Side-chain changes in a minibinder against a Listeria grayi HTH crp-type protein

The target was the HTH crp-type domain-containing protein of Listeria grayi, or possibly one domain of it.

Target sequence: MKMKNNKLKVYKNNQEICETGNFMIVEGMIVRHTSDQLINIIKEGEILFDDAEFLCPIFHYKAKGNVVLLEIGDTFILQSYEMLKKEAEQAVMKKIENKIKIMSLSAEERIKDFFIQVGEEIGIKEDSSCTIPAIFTQEEIAKYTFVTREYLNVILKRFCKVGLLEATRQKWIILFWEKWTEKEMVKNN

Starting binder sequence: MSLFDQLFELFKEMVYMVLEGDEDDEELEEEFEERLEELMEQDDDDPRSIFLAEIIKEVFFED

Modelled complex:
């Protein structure tokens, strides 16, 4: 077996990731964020591409859960690599476009948008619900949605009271997922 | 399970074999290689599966 342990990187929960190169995520999740915005979540089986070519030095990367990365060699170039890289770049650009729109939303709408985004990226859809792991603290959610932690708590309690959301120590359950994600804004394109 | 998911599970097992210090287990290595060969007999044009299979070959089996 050829594998060398020095191509593997291991991170603990909430540890900052500052690696040069391209990495496949073997285990765990990586949150790409700015100082005050969640951009996206990179999960198992996906590639954290070296963003030097992306030219976006404002991105920071944080481990959620225990994270294992495998370095992809610098001479390892395939047709699928370029397609996967292009898709990843397009996904990030779409998230940036959406973040520009967030500031026109009400505080409650920003909180809903956060749960919709996380549900779309890492949620497990069963029947009419979407279950997401509780990888963000309420402080982080409040920060990414531009509200106080106290206001967030009021809104989350209201969502739970009216049956839109359930919370446990380990996960959030978004009830009536189709209602949360209604697509009435996308009529024709 | 998709082919990608099956390849990824194999890949994770191989990574953990290395992390746990079991890389000298020739029977386990042969089992992994057989499982890889069986998975690659499936027809799949998903670029993610192709990419992952090439990573497994390069990292674990190529000289």
């Amino acid at each position: 077996m050829k594998m060398k342990n020095n191509k593997l990187k291991v991170y603990k929960n909430n540890q900052e990731i500052c690696e040069t190169g391209n990495f496949m995520i073997v285990e765990g999740m990586i949150v790409r964020h700015t100082s005050d915005q969640l951009i996206n979540i990179i999960k198992e089986g996906e590639i954290l591409f070296d963003d030097a070519e992306f030219l976006c030095p404002i991105f920071h990367y944080k481990a959620k859960g225990n994270v294992v990365l495998l370095e992809i060699g610098d001479t390892f170039i395939l047709q699928s690599y370029e397609m996967l890289k292009k898709e990843a770049e397009q996904a990030v650009m779409k998230k940036i476009e959406n973040k520009i729109k967030i500031m026109s939303l009400s505080a409650e709408e920003r909180i809903k948008d956060f749960f919709i985004q996380v549900g779309e990226e890492i949620g497990i859809k069963e029947d009419s619900s979407c279950t997401i792991p509780a990888i963000f603290t309420q402080e982080e959610i409040a920060k990414y949605t531009f509200v106080t932690r106290e206001y967030l708590n009021v809104i989350l309690k209201r969502f739970c009271k009216v049956g839109l959301l359930e919370a446990t120590r380990q996960k959030w359950i978004i009830l009536f997922w189709e209602k949360w994600t209604e697509k009435e804004m996308v009529k024709n394109n | 399970m998709s082919l990608f998911d099956q390849l990824f599970e194999l890949f994770k097992e191989m990574v953990y074999m290395v992390l746990e210090g079991d890389e000298d287990d020739e029977e386990l290595e042969e089992e992994f290689e057989e499982r890889l060969e069986e998975l690659m007999e499936q027809d799949d044009d998903d670029p993610r599966s192709i990419f992952l299979a090439e990573i497994i070959k390069e990292v674990f089996f190529e000289d």

All complexes described here were modelled, and all binding outcomes are predictions drawn from them rather than measurements.

1. Under the variant with aspartate in place of the binder's Glu23, the predicted interaction with the target was essentially unaffected. This loop glutamate had only grazed the target's Met1, and the shorter aspartate made no stable contact. There was apparently little to lose, and the starting design was retained.

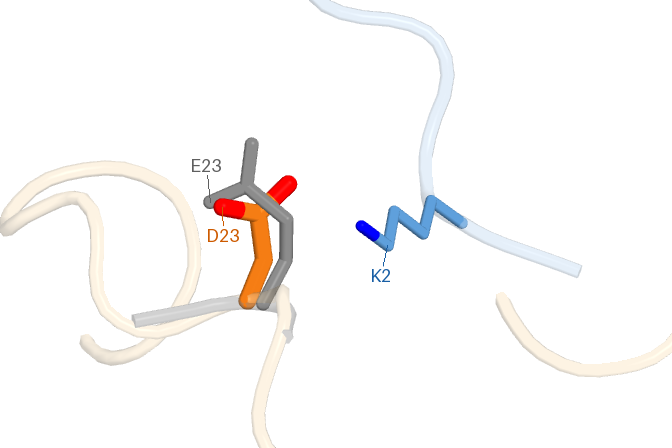
Aspartate in place of Glu23 beside the target's Lys2, with the old side chain gray, the new one orange and target residues blue. Here and below, any dashes link polar atoms that lie close in one sampled model; the discussion ignores those that don't recur across predictions.

2. As a result of phenylalanine in place of Glu54 and threonine in place of Val59, both in the third helix, predicted affinity was gained. Glutamate had rested on the target's Leu78, whereas phenylalanine covered Thr75 as well. Threonine preserved valine's backbone hydrogen bond with target Met3 and its packing against Met3 and Leu70. Elsewhere, binder Glu23, Pro47 and Ile50 picked up target Met1, Leu84 and Ser80, respectively. An aromatic ring plausibly suited the leucine better than a carboxylate, although neither mutation was tested alone. Both were carried forward in the best design so far.

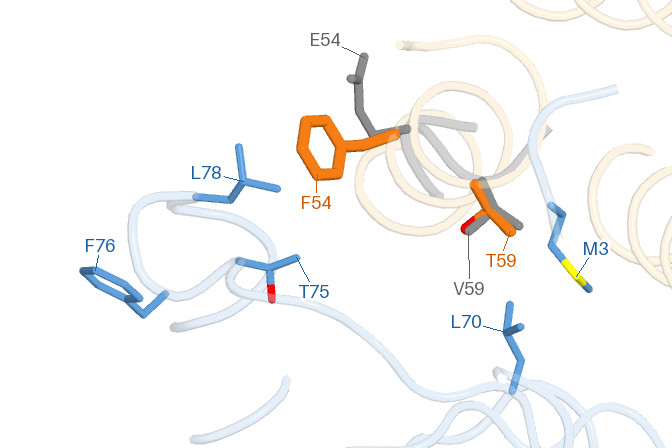
Phenylalanine in place of Glu54 and threonine in place of Val59, with target Met3, Leu70, Thr75, Phe76 and Leu78.

3. With valine in place of Glu29, in the second helix, the binding outlook was likely neutral. Glutamate had hydrogen-bonded to the backbone of the target's Met1 and packed against that residue; valine kept only the packing. A bond to the end of a chain, which is often mobile, may have been worth little. The mutation was not kept.

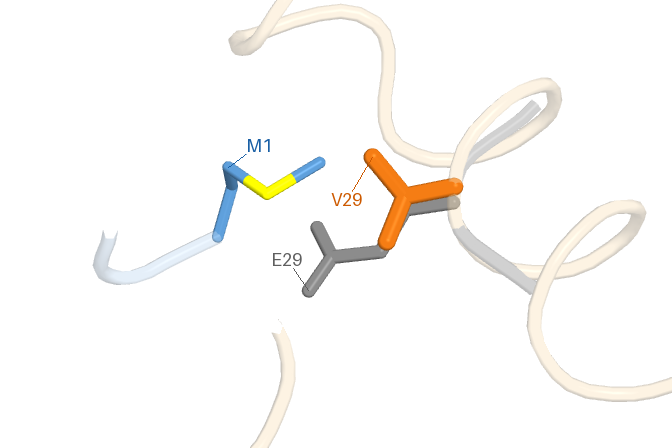
Valine in place of Glu29, with the target's Met1.

4. Under the variant with glutamine in place of Glu58, in the third helix, the modelled interaction hardly changed. The backbone hydrogen bond from this position to the target's Lys2 gave way to glancing contacts with Asp74 and Thr75, and binder Phe51 lost touch with target Thr75. Neither the charge nor that bond seemed essential, and glutamate was retained.

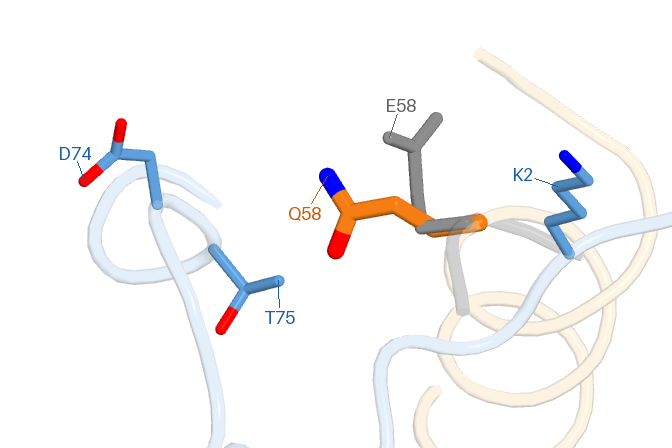
Glutamine in place of Glu58, with target Lys2, Asp74 and Thr75.

5. As a result of isoleucine in place of Leu19 and leucine in place of Phe54, predicted affinity was lost. In the first helix, isoleucine met the target's Leu8 just as leucine had. At position 54, firm packing on target Thr75 and Leu78 dwindled to a light touch on Phe76 and Leu78. Binder Glu58 reached target Phe76, but Pro47 and Ile50 lost their hold on the target helix bearing Ser80 and Leu84. Removal of the ring was the likelier cause, though it was not isolated. Both mutations were dropped.

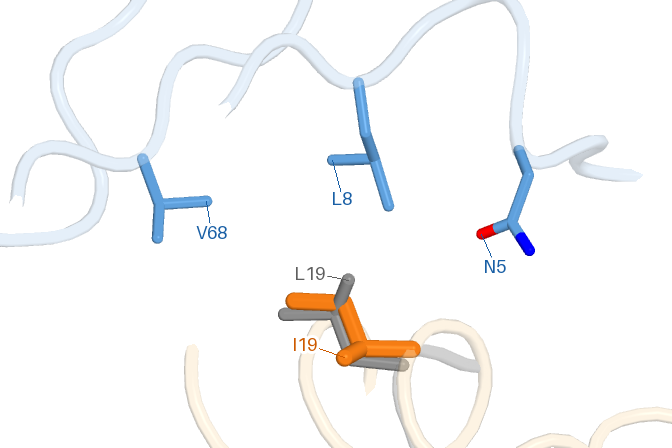
Isoleucine in place of Leu19, with target Asn5, Leu8 and Val68.

6. With tyrosine in place of Phe8 and lysine in place of Glu58, the binding outlook was likely negative, by a wide margin. In the first helix, tyrosine formed hydrogen bonds to the target's Glu44 and the backbone of Val26, but gave up phenylalanine's packing on Val26. Lysine exchanged the bond to target Lys2 for one to the backbone of Asp74. Binder Lys12 gained target Glu27, while Pro47 lost target Leu84. The new hydrogen bonds may not have repaid the cost of stripping water from polar groups, but the blame could not be apportioned, and neither mutation was kept.

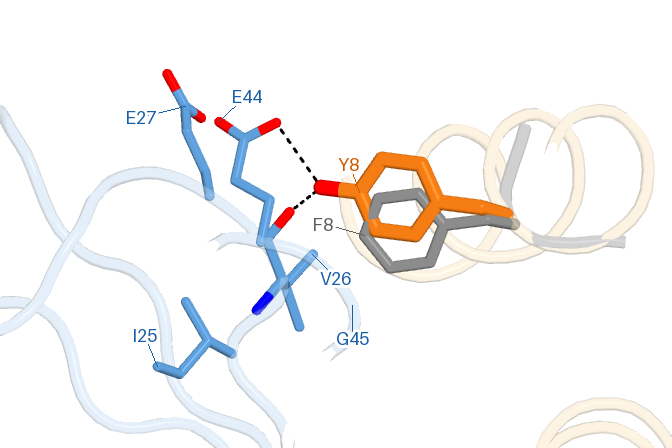
Tyrosine in place of Phe8, with target Ile25, Val26, Glu27, Glu44 and Gly45.

7. Under the variant with phenylalanine in place of Leu19 and aspartate in place of Glu62, interaction was predicted to be disfavoured. The ring extended position 19's contact from the target's Leu8 to Val10 and Val68, while the loop residue 62 lost its backbone hydrogen bond to target Lys2. Broader hydrophobic contact thus did not ensure improvement, and whether the ring fitted poorly or the loop change outweighed it remained unclear. The pair was discarded.

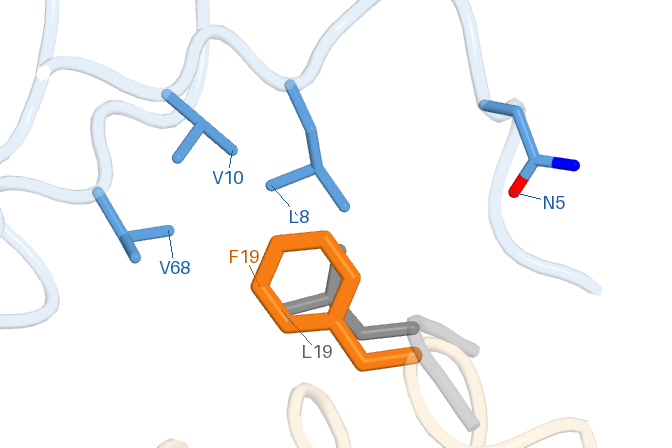
Phenylalanine in place of Leu19, with target Asn5, Leu8, Val10 and Val68.

8. As a result of isoleucine in place of Met17, in the first helix, predicted affinity was neither gained nor lost. Both hydrophobic side chains lay against the target's Met1. Binder Phe32 also came to touch Met1, and Glu23 formed a backbone hydrogen bond with it, yet these additions brought no evident benefit. Methionine was retained.

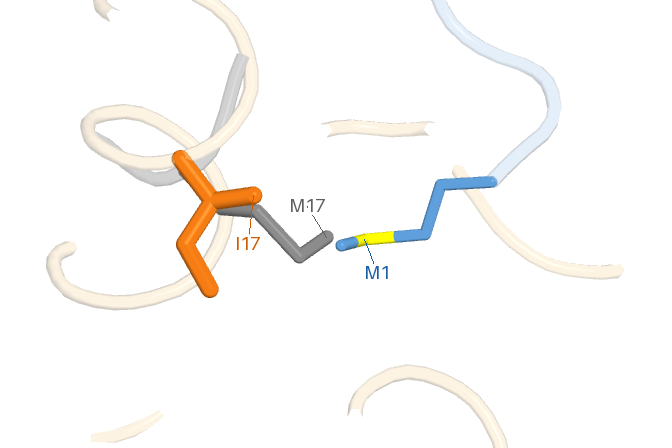
Isoleucine in place of Met17, with the target's Met1.

9. With aspartate in place of Glu23, now in the design from candidate 2, the binding outlook was again likely neutral. This time both the old and the new side chain packed against the target's Met1. The length of this acidic loop residue appeared unimportant, and the best design so far stood.

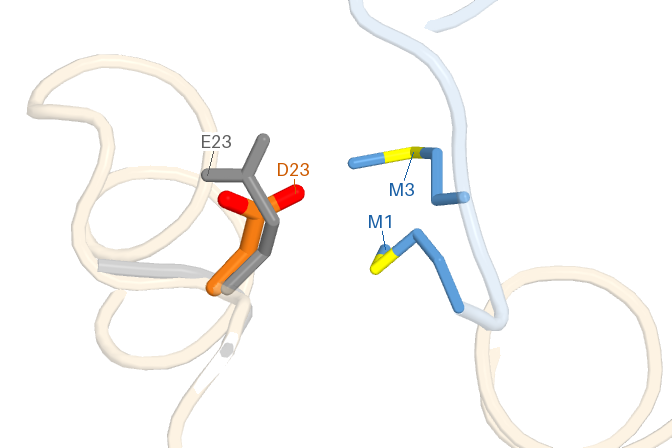
Aspartate in place of Glu23, with target Met1 and Met3.

10. Under the variant with threonine in place of Val15 and proline in place of Arg48, the predicted interaction was strongly disfavoured. Threonine retained valine's contacts from the first helix to the target's Leu8 and Val26, but brought a hydroxyl to that nonpolar surface. Proline lost arginine's faint contact with target Leu84 and may have distorted the third helix, since binder Pro47 and Ile50 let go of target Leu84 and Ser80. Binder Phe4 also left target Gly45. Either mutation could have been responsible, and both were dropped.

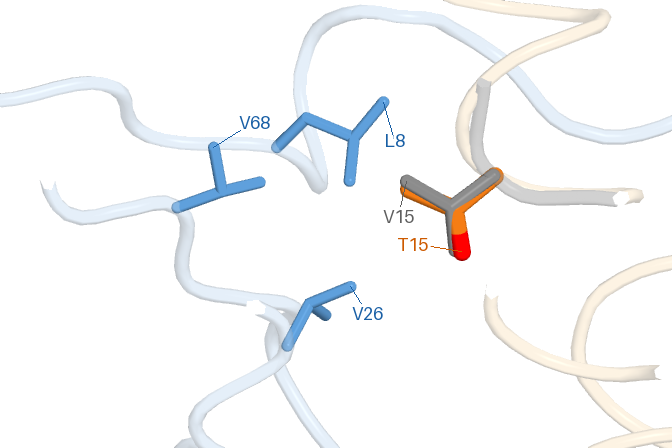
Threonine in place of Val15, with target Leu8, Val26 and Val68.

11. As a result of leucine in place of Ile55, in the third helix, predicted affinity was gained. Isoleucine had only brushed the target's Leu70, Ile72 and Thr75, whereas leucine settled against Met24, Leu70 and Phe76. Binder Phe51 and Glu58 also engaged target Phe76, although Phe51 gave up target Thr75 and Leu78, and Glu23 left target Met1. Since the two side chains are isomers, the gain probably came from shape, with branching farther from the backbone suiting both the hydrophobic patch and the helix. This candidate became the best design so far.

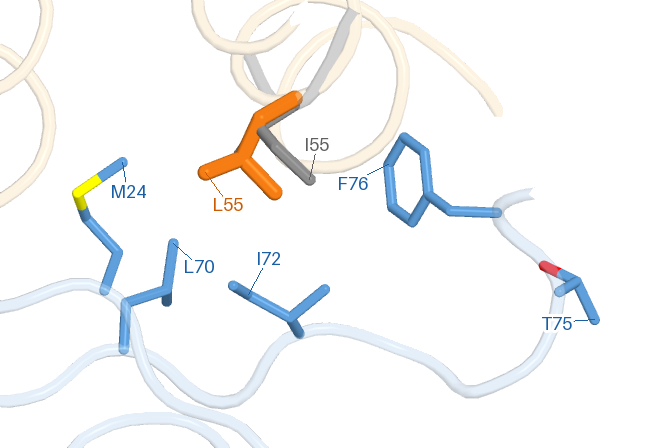
Leucine in place of Ile55, with target Met24, Leu70, Ile72, Thr75 and Phe76.

12. With glutamate in place of Val15, the binding outlook was likely negative, and markedly so. Glutamate still lay on the target's Leu8 and Val26, but set a charge against them, close to the like-charged Glu27. Binder Tyr16 lost its hydrogen bond to that glutamate, and Val18 and Leu19 lost target Leu8 and Val68, respectively. Charge burial and repulsion probably unsettled the first helix, and a new backbone bond between binder Phe60 and target Lys2 did not compensate. Valine was retained.

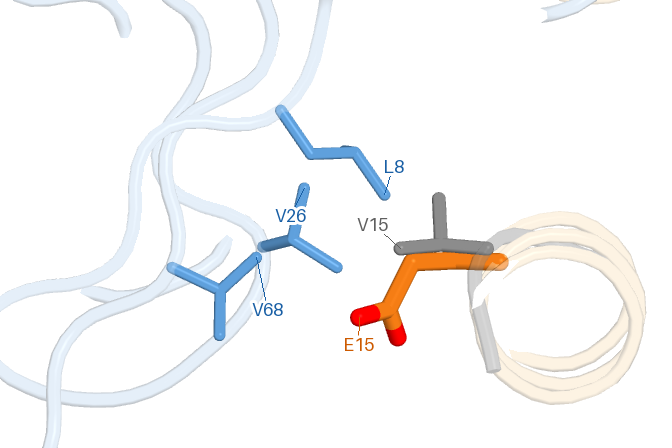
Glutamate in place of Val15, with target Leu8, Val26 and Val68.

13. Under the variant with glutamine in place of Glu29 and isoleucine in place of Phe51, the modelled interaction was disfavoured. Position 29 still packed on the target's Met1. In the third helix, isoleucine kept target Phe76, Tyr81 and Leu84 and added Ser80, but no longer reached Met24, Ile47 or Ile72. Binder Leu55 picked up target Ile72 and Met14 met target Met1, while Ile50 lost target Ser80. As position 29 had earlier tolerated valine, an underfilled hydrophobic pocket at position 51 was the more probable explanation. Neither mutation was kept.

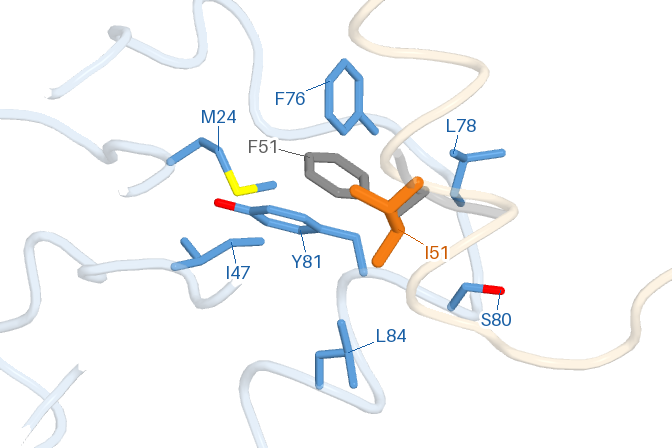
Isoleucine in place of Phe51, with target Met24, Ile47, Phe76, Leu78, Ser80, Tyr81 and Leu84.

14. As a result of lysine in place of Tyr16 and alanine in place of Leu55, much predicted affinity was lost. In the first helix, tyrosine's hydrogen bond to the target's Glu27 disappeared, and lysine found no stable partner despite its complementary charge. Alanine was apparently too short to reach target Met24, Leu70 and Phe76, and binder Val18 also lost target Leu8. The separate costs were unknown, and both mutations were discarded.

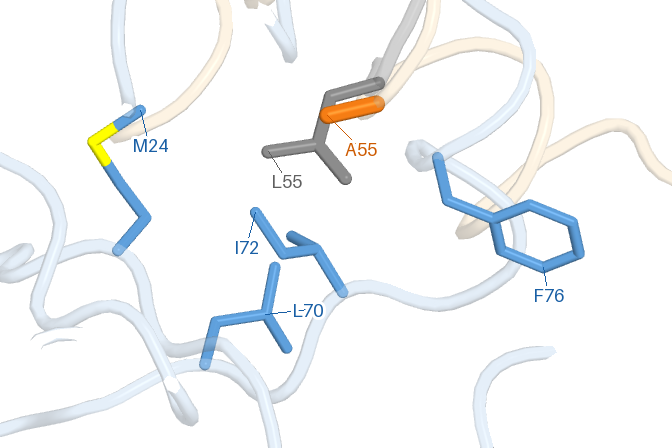
Alanine in place of Leu55, with target Met24, Leu70, Ile72 and Phe76.

15. With leucine in place of Val15 and threonine in place of Ile50, the binding outlook was likely negative. Leucine added the target's Met3 to valine's partners, Leu8 and Val26, but binder Phe11, Val18 and Leu19 lost target Met24, Leu8 and Val68, respectively. In the third helix, threonine kept isoleucine's contact with target Ser80, while binder Arg48 and Leu52 gained target Leu84 and Met24. The bulkier leucine may have propped the first helix away from the surface, though a contribution from threonine could not be excluded. The pair was not kept.

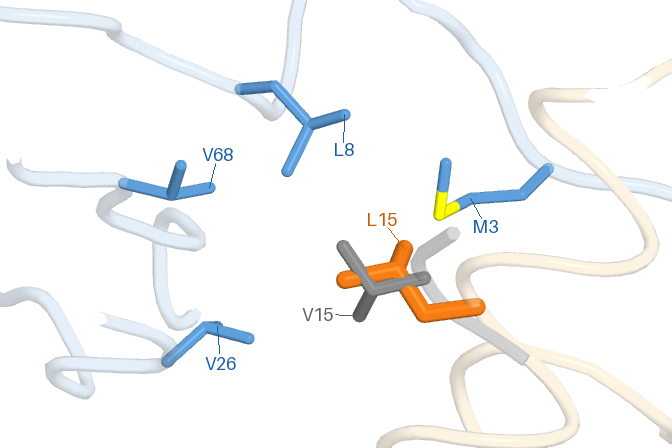
Leucine in place of Val15, with target Met3, Leu8, Val26 and Val68.

The best design overall was candidate 11, which carried phenylalanine in place of Glu54, leucine in place of Ile55 and threonine in place of Val59. It was predicted to bind far better than the starting design, and its interface was modelled with confidence.

Final binder sequence: MSLFDQLFELFKEMVYMVLEGDEDDEELEEEFEERLEELMEQDDDDPRSIFLAFLIKETFFED

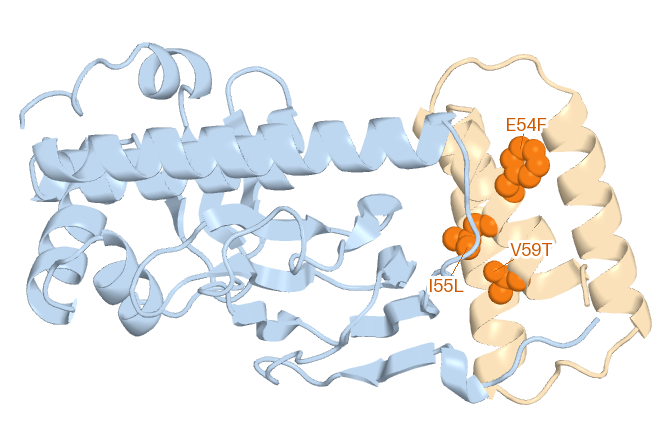
The whole final complex, with the target pale blue, the binder pale orange and the side chains that differ from the start as orange spheres.

Taken together, the predictions favoured close hydrophobic packing from the binder's first and third helices. In the third, they favoured a large aromatic residue at position 51, among target Met24, Ile47, Ile72, Phe76, Tyr81 and Leu84; phenylalanine at 54, over target Phe76 and Leu78; and leucine at 55, against target Met24, Leu70 and Phe76. Only the last was established by a single mutation. In the first helix, they favoured a small nonpolar residue at 15, on target Leu8 and Val26, flanked by hydrophobic Phe8, Phe11, Val18 and Leu19. Binder Lys12 and Tyr16 supplied a salt bridge to target Glu44 and a hydrogen bond to target Glu27.

The clearest thing to avoid was a negative charge at position 15. Paired mutations also argued, less directly, against polar or bulkier residues there, smaller ones at 51, 54 and 55, tyrosine at 8, lysine at 16 and proline at 48. Changes at 17, 23 and 29, around the target's amino terminus, made little predicted difference, and additional hydrogen bonds alone did not mark a better design.